Engineer: The target is UPF0434 protein ENL64_01690, from Chloroflexota.

Target sequence: MPVHPDLLEILVCPADKDPVEYVKEGEAEWLVCHTCGRRYPVREDIPVMLIEEGDKYRDERLIRPTS

Starting minibinder: MLEERLKRGILWRLEAFVVNANDEMPRVVKERGADGGFEILDREYRELKSLIESKPVSEEFRRAYKRFLKSHLNAMKGHKEKLANQ

The predicted pose of the binder on its target:
């Protein structure tokens, strides 16, 4: 069962409290924080919203400057 | 739009649980040990589970909320137990 849309809309990066974006890359599913570049894996259709997990998969190239 | 405000409030409680567990648990574990941290998480989990069971939301949403809530509780406990035992 996929992540419920209402959960996707309200989940925030636990480090920055900014919204996350759902991204699917092949079999891998992520919730991406474009403020800090952290990526939180989705495992068995459940997001793993732990800062330590986001740190493991952080990618600074995903940071989007916004005004 | 009473129903949307109710759902938003329920979602805010869940979001607060996720954020507060990430922000507060390292300190609580340091001050009170892993068991103290787990007790706080267990109490908050039970409160949120009771809340979602009592509200007039769809079964689909209720199930998704409960699945996420339980998974986050378990992930926090597993992570904290590793840190406390090292």
């Amino acid at each position: 069962m996929p992540v419920h849309p209402d959960l996707l809309e309200i989940l925030v990066c636990p480090a920055d409290k900014d919204p996350v974006e759902y991204v699917k890359e092949g079999e891998a599913e992520w919730l991406v924080c474009h403020t800090c570049g952290r990526r939180y894996p989705v495992r068995e259709d459940i997001p793993v919203m732990l800062i330590e997990e986001g740190d493991k998969y952080r990618d600074e190239r995903l940071i989007r400057p916004t005004s | 739009m009473l129903e949307e405000r109710l759902k938003r409030g329920i979602l805010w409680r869940l979001e607060a649980f996720v954020v507060n567990a990430n922000d507060e648990m390292p300190r609580v574990v340091k001050e009170r040990g892993a068991d103290g941290g787990f007790e706080i998480l267990d109490r908050e989990y039970r409160e949120l589970k009771s809340l979602i069971e009592s509200k007039p939301v769809s079964e689909e949403f209720r199930r998704a909320y409960k699945r996420f809530l339980k998974s986050h509780l378990n992930a926090m406990k597993g992570h904290k137990e590793k840190l406390a035992n090292q």

Analyst: All structures and binding outcomes here are computed predictions, with no affinity measurements behind them.

Engineer: The first trial puts E15N, K70L and H79M into the binder. How does it fare?

Analyst: The set is predicted to be neutral, so the start remains the working design. In helix 1, E15 rests against target V12, whereas N15 lies against target I10 and hydrogen-bonds to its backbone. In helix 3, M79 gives up the histidine's hydrogen bond to target E52, and position 70 has no lasting contact either way. A gain and a loss may be cancelling.

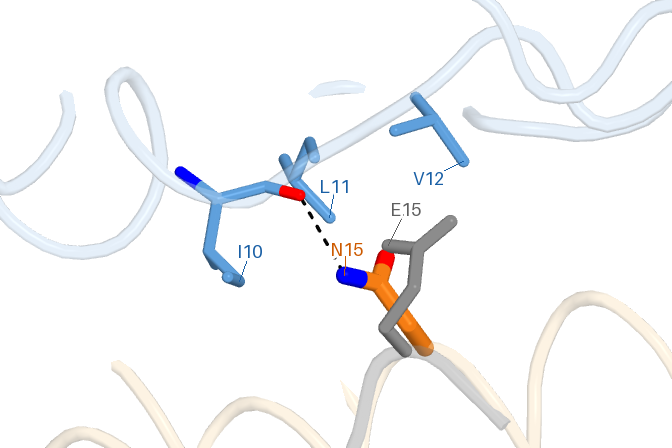
Binder mutation E15N beside target I10, L11 and V12, with the old side chain gray, the new one orange and target residues blue. In every panel, a dashed line is a polar contact in that particular model; the text goes by what most predictions agree on, which may be fewer bonds.

Engineer: What if E15N comes with Y65M and S71A?

Analyst: That combination is predicted to be beneficial and becomes the working design. In helix 3, Y65 has no steady partner, but the flexible, nonpolar M65 settles against target H4 and L7. A71 meets target I46 as the serine does, and N15 only grazes target I10, L11 and V12. The methionine's packing is a plausible cause, though this trial cannot divide the credit.

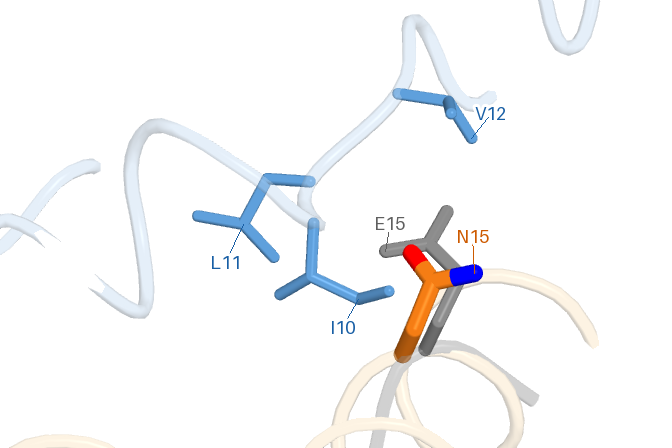
Binder mutation E15N with target I10, L11 and V12.

Engineer: What does M65S do on its own?

Analyst: It is predicted to be deleterious, so M65 stays. Serine loses the packing against target H4 and L7, and binder E60 loses a hydrogen bond to that same histidine. This suggests that position 65 needs enough nonpolar length to reach the target.

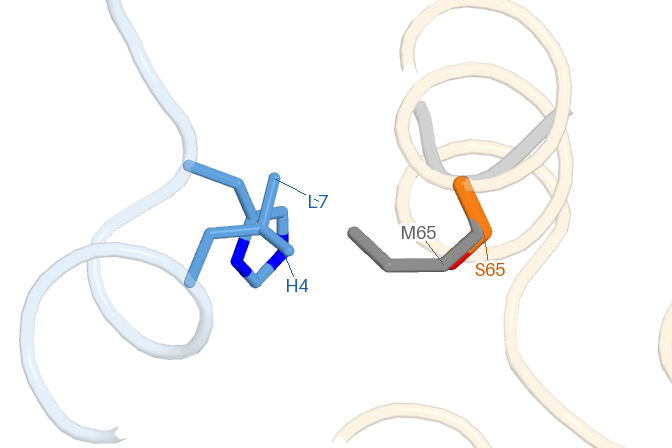
Binder mutation M65S near target H4 and L7.

Engineer: How about D23E together with F68H?

Analyst: The pair is predicted to be deleterious and is dropped. In helix 1, E23 preserves the aspartate's salt bridge to target K17. In helix 3, F68 lies across target L7, L11, I46 and P47, while the smaller, more polar histidine retains only L7 and P47. Poorer coverage of this hydrophobic patch is the likelier cause, although D23E may contribute.

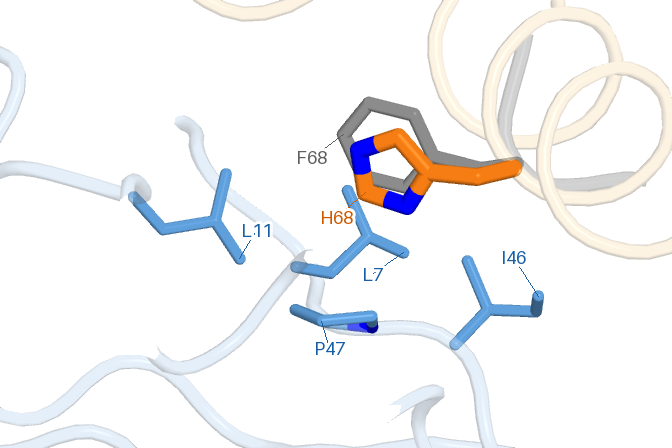
Binder mutation F68H among target L7, L11, I46 and P47.

Engineer: And F61N, earlier in helix 3?

Analyst: Predicted to be deleterious, which leaves F61 in place. The ring's packing against target D6 gives way to an asparagine hydrogen bond with target H4. Meanwhile binder E60 loses its bond to that histidine, and binder M65 comes away from target H4 and L7. The new polar contact apparently cannot repay the disruption around it.

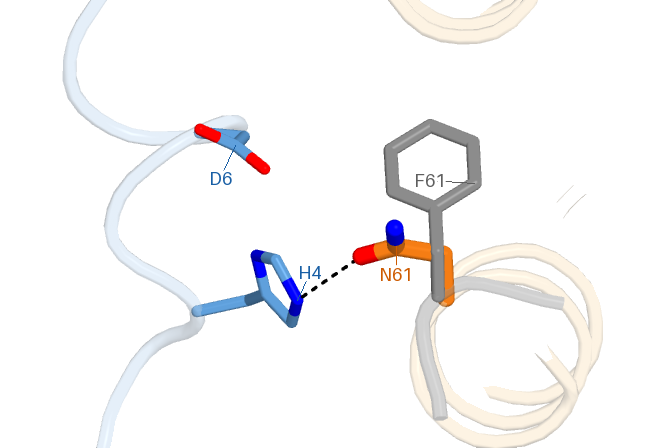
Binder mutation F61N beside target H4 and D6.

Engineer: What happens with M1S and A75D?

Analyst: Together they are predicted to be beneficial, and both enter the working design. Binder position 1, in a loop, has no steady target contact before or after. In helix 3, A75 hardly reaches target L50, while the larger aspartate rests against it. Binder F68 also picks up target M49, though binder H72 loses a hydrogen bond to that residue's backbone. Added packing may help, but aspartate is an unusual partner for leucine, and neither mutation is tested alone.

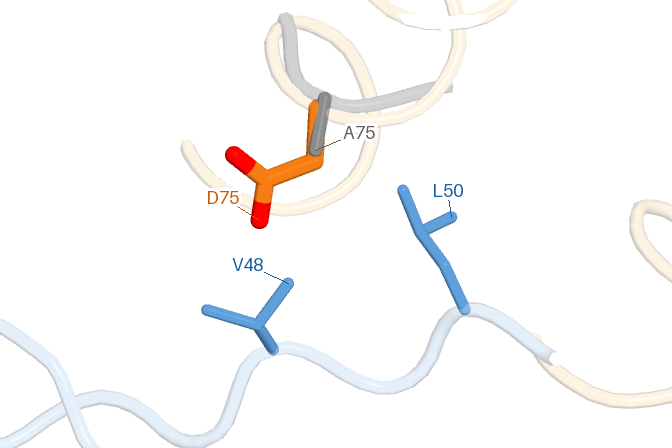
Binder mutation A75D near target V48 and L50.

Engineer: Back in the binder's first helix, what about L11F?

Analyst: The prediction is deleterious, so the leucine is retained. It sits against target D6 and I10, and phenylalanine extends that reach to target H4 and L7. However, binder E60 and A64 lose their contacts with target H4, and binder F61 leaves target D6. Despite some gains elsewhere, including a salt bridge from binder R67 to target E44, the ring seems to crowd out useful neighbours.

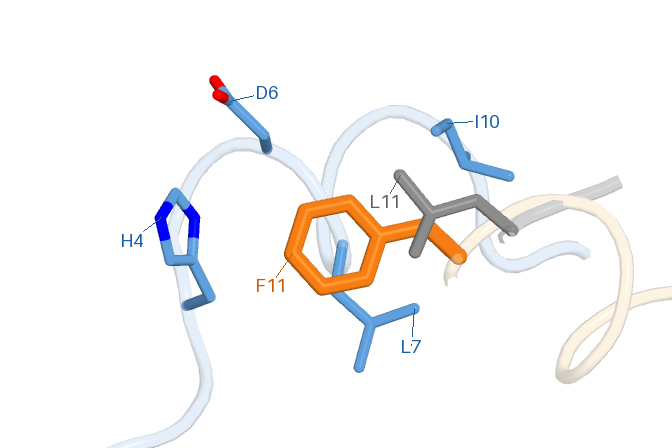
Binder mutation L11F with target H4, D6, L7 and I10.

Engineer: How do V18A and N22M compare with the working design?

Analyst: They are predicted to be deleterious, and neither is kept. Trimming V18 removes its contact with target M49. N22 fits against target P14 and I51 and hydrogen-bonds to the backbone of target M49 and I51. Methionine touches target L50 and I51 but has no side-chain amide to make those bonds. Binder N15 also loses the hydrogen bond it makes to the target V12 backbone in the working design. Either mutation could be responsible.

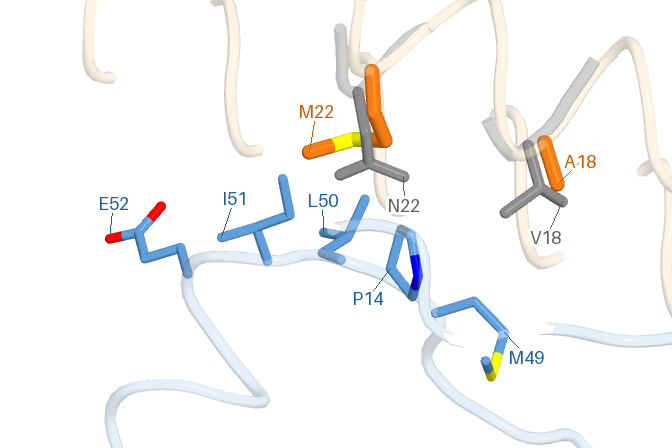
Binder mutations N22M and V18A with target P14, M49, L50, I51 and E52.

Engineer: What is the effect of V19R?

Analyst: It is predicted to be deleterious, and valine stays. Both side chains lie against target K17, but arginine brings a positive charge near that lysine. Binder N15 loses its bond to the target V12 backbone, and binder V18 parts from target M49. Repulsion or extra length may unsettle this stretch of helix 1.

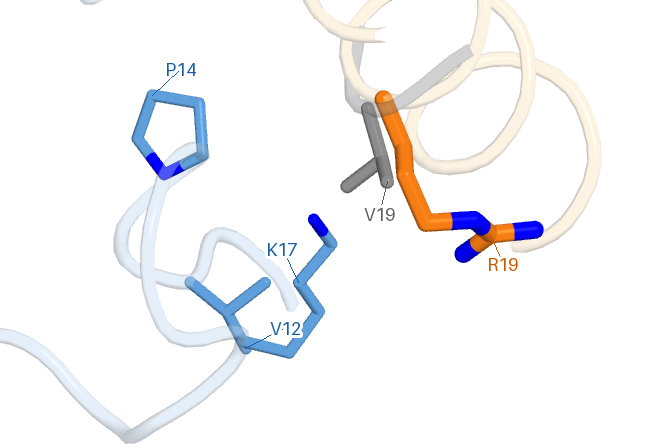
Binder mutation V19R near target V12, P14 and K17.

Engineer: Suppose N15F, E60I and F68Y go in together.

Analyst: That trial is predicted to be strongly deleterious and is set aside. No reliable bound arrangement emerges, so the new contacts are unknown. Chemically, F15 and I60 cannot reproduce the side-chain hydrogen bonds to the target's V12 backbone and H4, and Y68 adds a hydroxyl where the working design faces a hydrophobic patch. Any of these could matter.

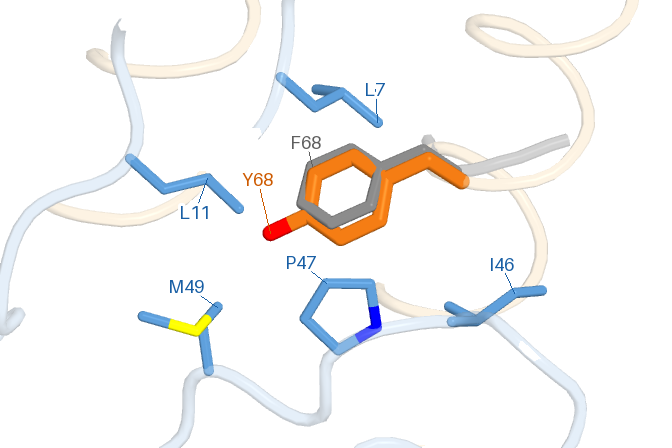
Binder mutation F68Y with target L7, L11, I46, P47 and M49.

Engineer: What about K80V, toward the end of helix 3?

Analyst: This mutation is predicted to be strongly beneficial, and it joins the working design. Neither lysine nor valine makes a lasting contact with the target, so the contacts do not explain the gain. An effect on the binder's own packing or charge is possible, but that is conjecture.

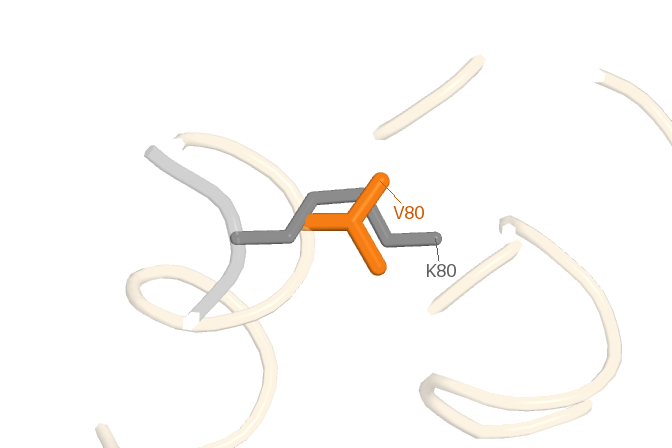
Binder mutation K80V, with no target residue near enough to draw.

Engineer: How does the design respond to F61V plus A71L?

Analyst: The predicted effect is strongly deleterious, so both are discarded. Valine loses the ring's contact with target D6 and only brushes target H4. L71 meets target I46, as alanine already does. Binder E60 and M65 lose hold of target H4, and binder N15 loses its backbone bond to target V12. Too little bulk at 61, too much at 71, or both may shift the fit.

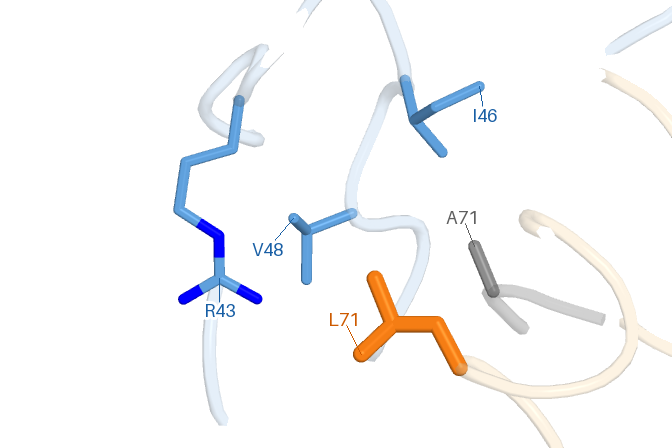
Binder mutation A71L beside target R43, I46 and V48.

Engineer: And F68W by itself?

Analyst: Tryptophan is predicted to be strongly deleterious, and F68 remains. The larger ring still covers target L7, L11, I46 and P47 and adds a hydrogen bond to the P47 backbone. It loses target M49, however, and binder H79 comes off target L50. Read alongside the histidine and tyrosine variants, this suggests a patch suited to phenylalanine's size and wholly nonpolar ring.

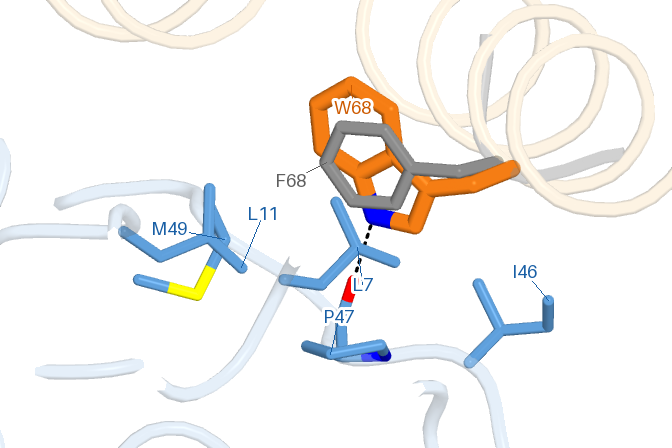
Binder mutation F68W among target L7, L11, I46, P47 and M49.

Engineer: What comes of L11M, V19E and D23W in helix 1?

Analyst: They are predicted to be strongly deleterious as a group, and none carries forward. M11 keeps the contacts with target D6 and I10, and E19 still lies against target K17, without forming a salt bridge. W23 trades the aspartate's salt bridge to that lysine for packing against target A15 and I51 and a hydrogen bond to the target P14 backbone. Binder N15, V18 and M65 also lose contacts. The missing charge pair is a reasonable suspect, but it is not isolated.

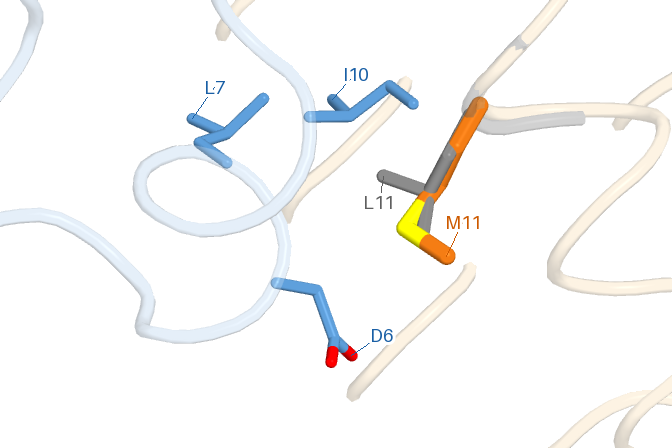
Binder mutation L11M near target D6, L7 and I10.

Engineer: Where does K82N land?

Analyst: It is predicted to be neutral, leaving the working design unchanged. K82, in helix 3, only skims target E52, and asparagine has no steady partner. There is probably little interaction to lose at this edge.

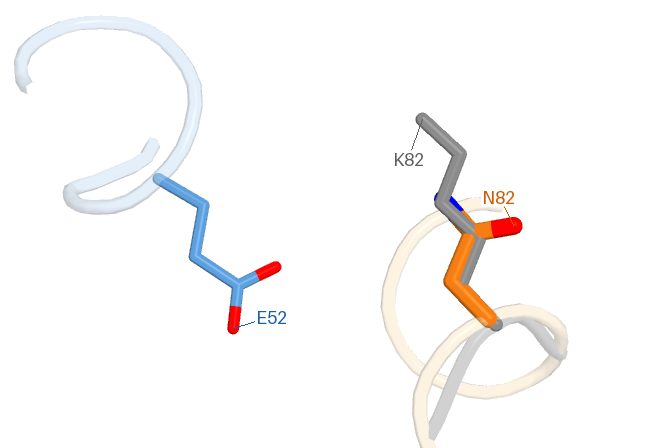
Binder mutation K82N with target E52.

Engineer: How does V19I fare?

Analyst: The prediction is neutral, so V19 stays. Isoleucine keeps the contact with target K17 and also reaches target V12, without evident benefit. Given the variants carrying arginine and glutamate, the position appears to suit a branched, uncharged side chain.

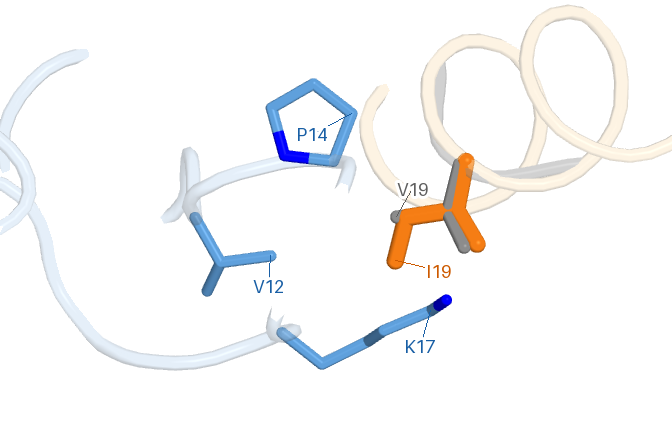
Binder mutation V19I beside target V12, P14 and K17.

Engineer: Which design ranks best overall?

Analyst: The one carrying M1S, E15N, Y65M, S71A, A75D and K80V. It is predicted to be far better than the start, with a confidently modelled interface.

Its sequence is: SLEERLKRGILWRLNAFVVNANDEMPRVVKERGADGGFEILDREYRELKSLIESKPVSEEFRRAMKRFLKAHLNDMKGHVEKLANQ

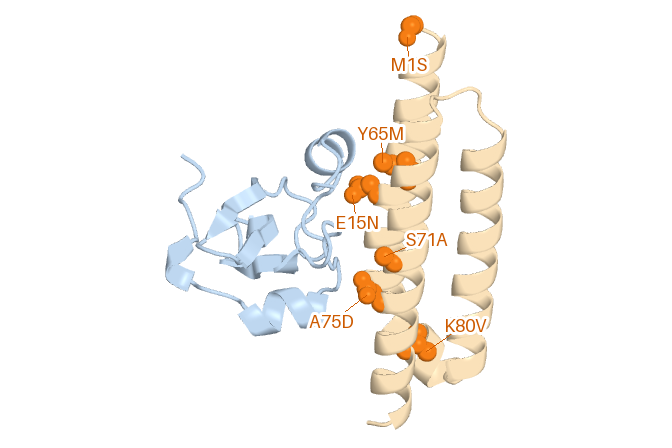
The whole final complex, with the target pale blue, the binder pale orange and side chains that differ from the start as orange spheres.

Engineer: What does this target want from a binder?

Analyst: On binder helix 3, the predictions favor closely fitted nonpolar side chains: phenylalanine at 68 over target L7, L11, I46, P47 and M49, methionine at 65 reaching target H4 and L7, and phenylalanine at 61 against target D6. A small residue at 71 and aspartate at 75 belong to the best design, though their evidence comes from combined mutations. Valine at 80 is strongly favored over lysine without any steady target contact.

On helix 1, they favor modest aliphatic side chains at 11, 18 and 19, interspersed with polar ones. Binder N15 and N22 hydrogen-bond to the backbone of target loops, while binder K7 and D23 pair with target D6 and K17 respectively, although no trial isolates these polar contributions.

The predictions argue against enlarging binder 11 to phenylalanine or 68 to tryptophan, putting small polar residues at 61 or 65, and placing arginine at 19 beside target K17. They tend to disfavor a new contact when it costs the neighbouring residues theirs.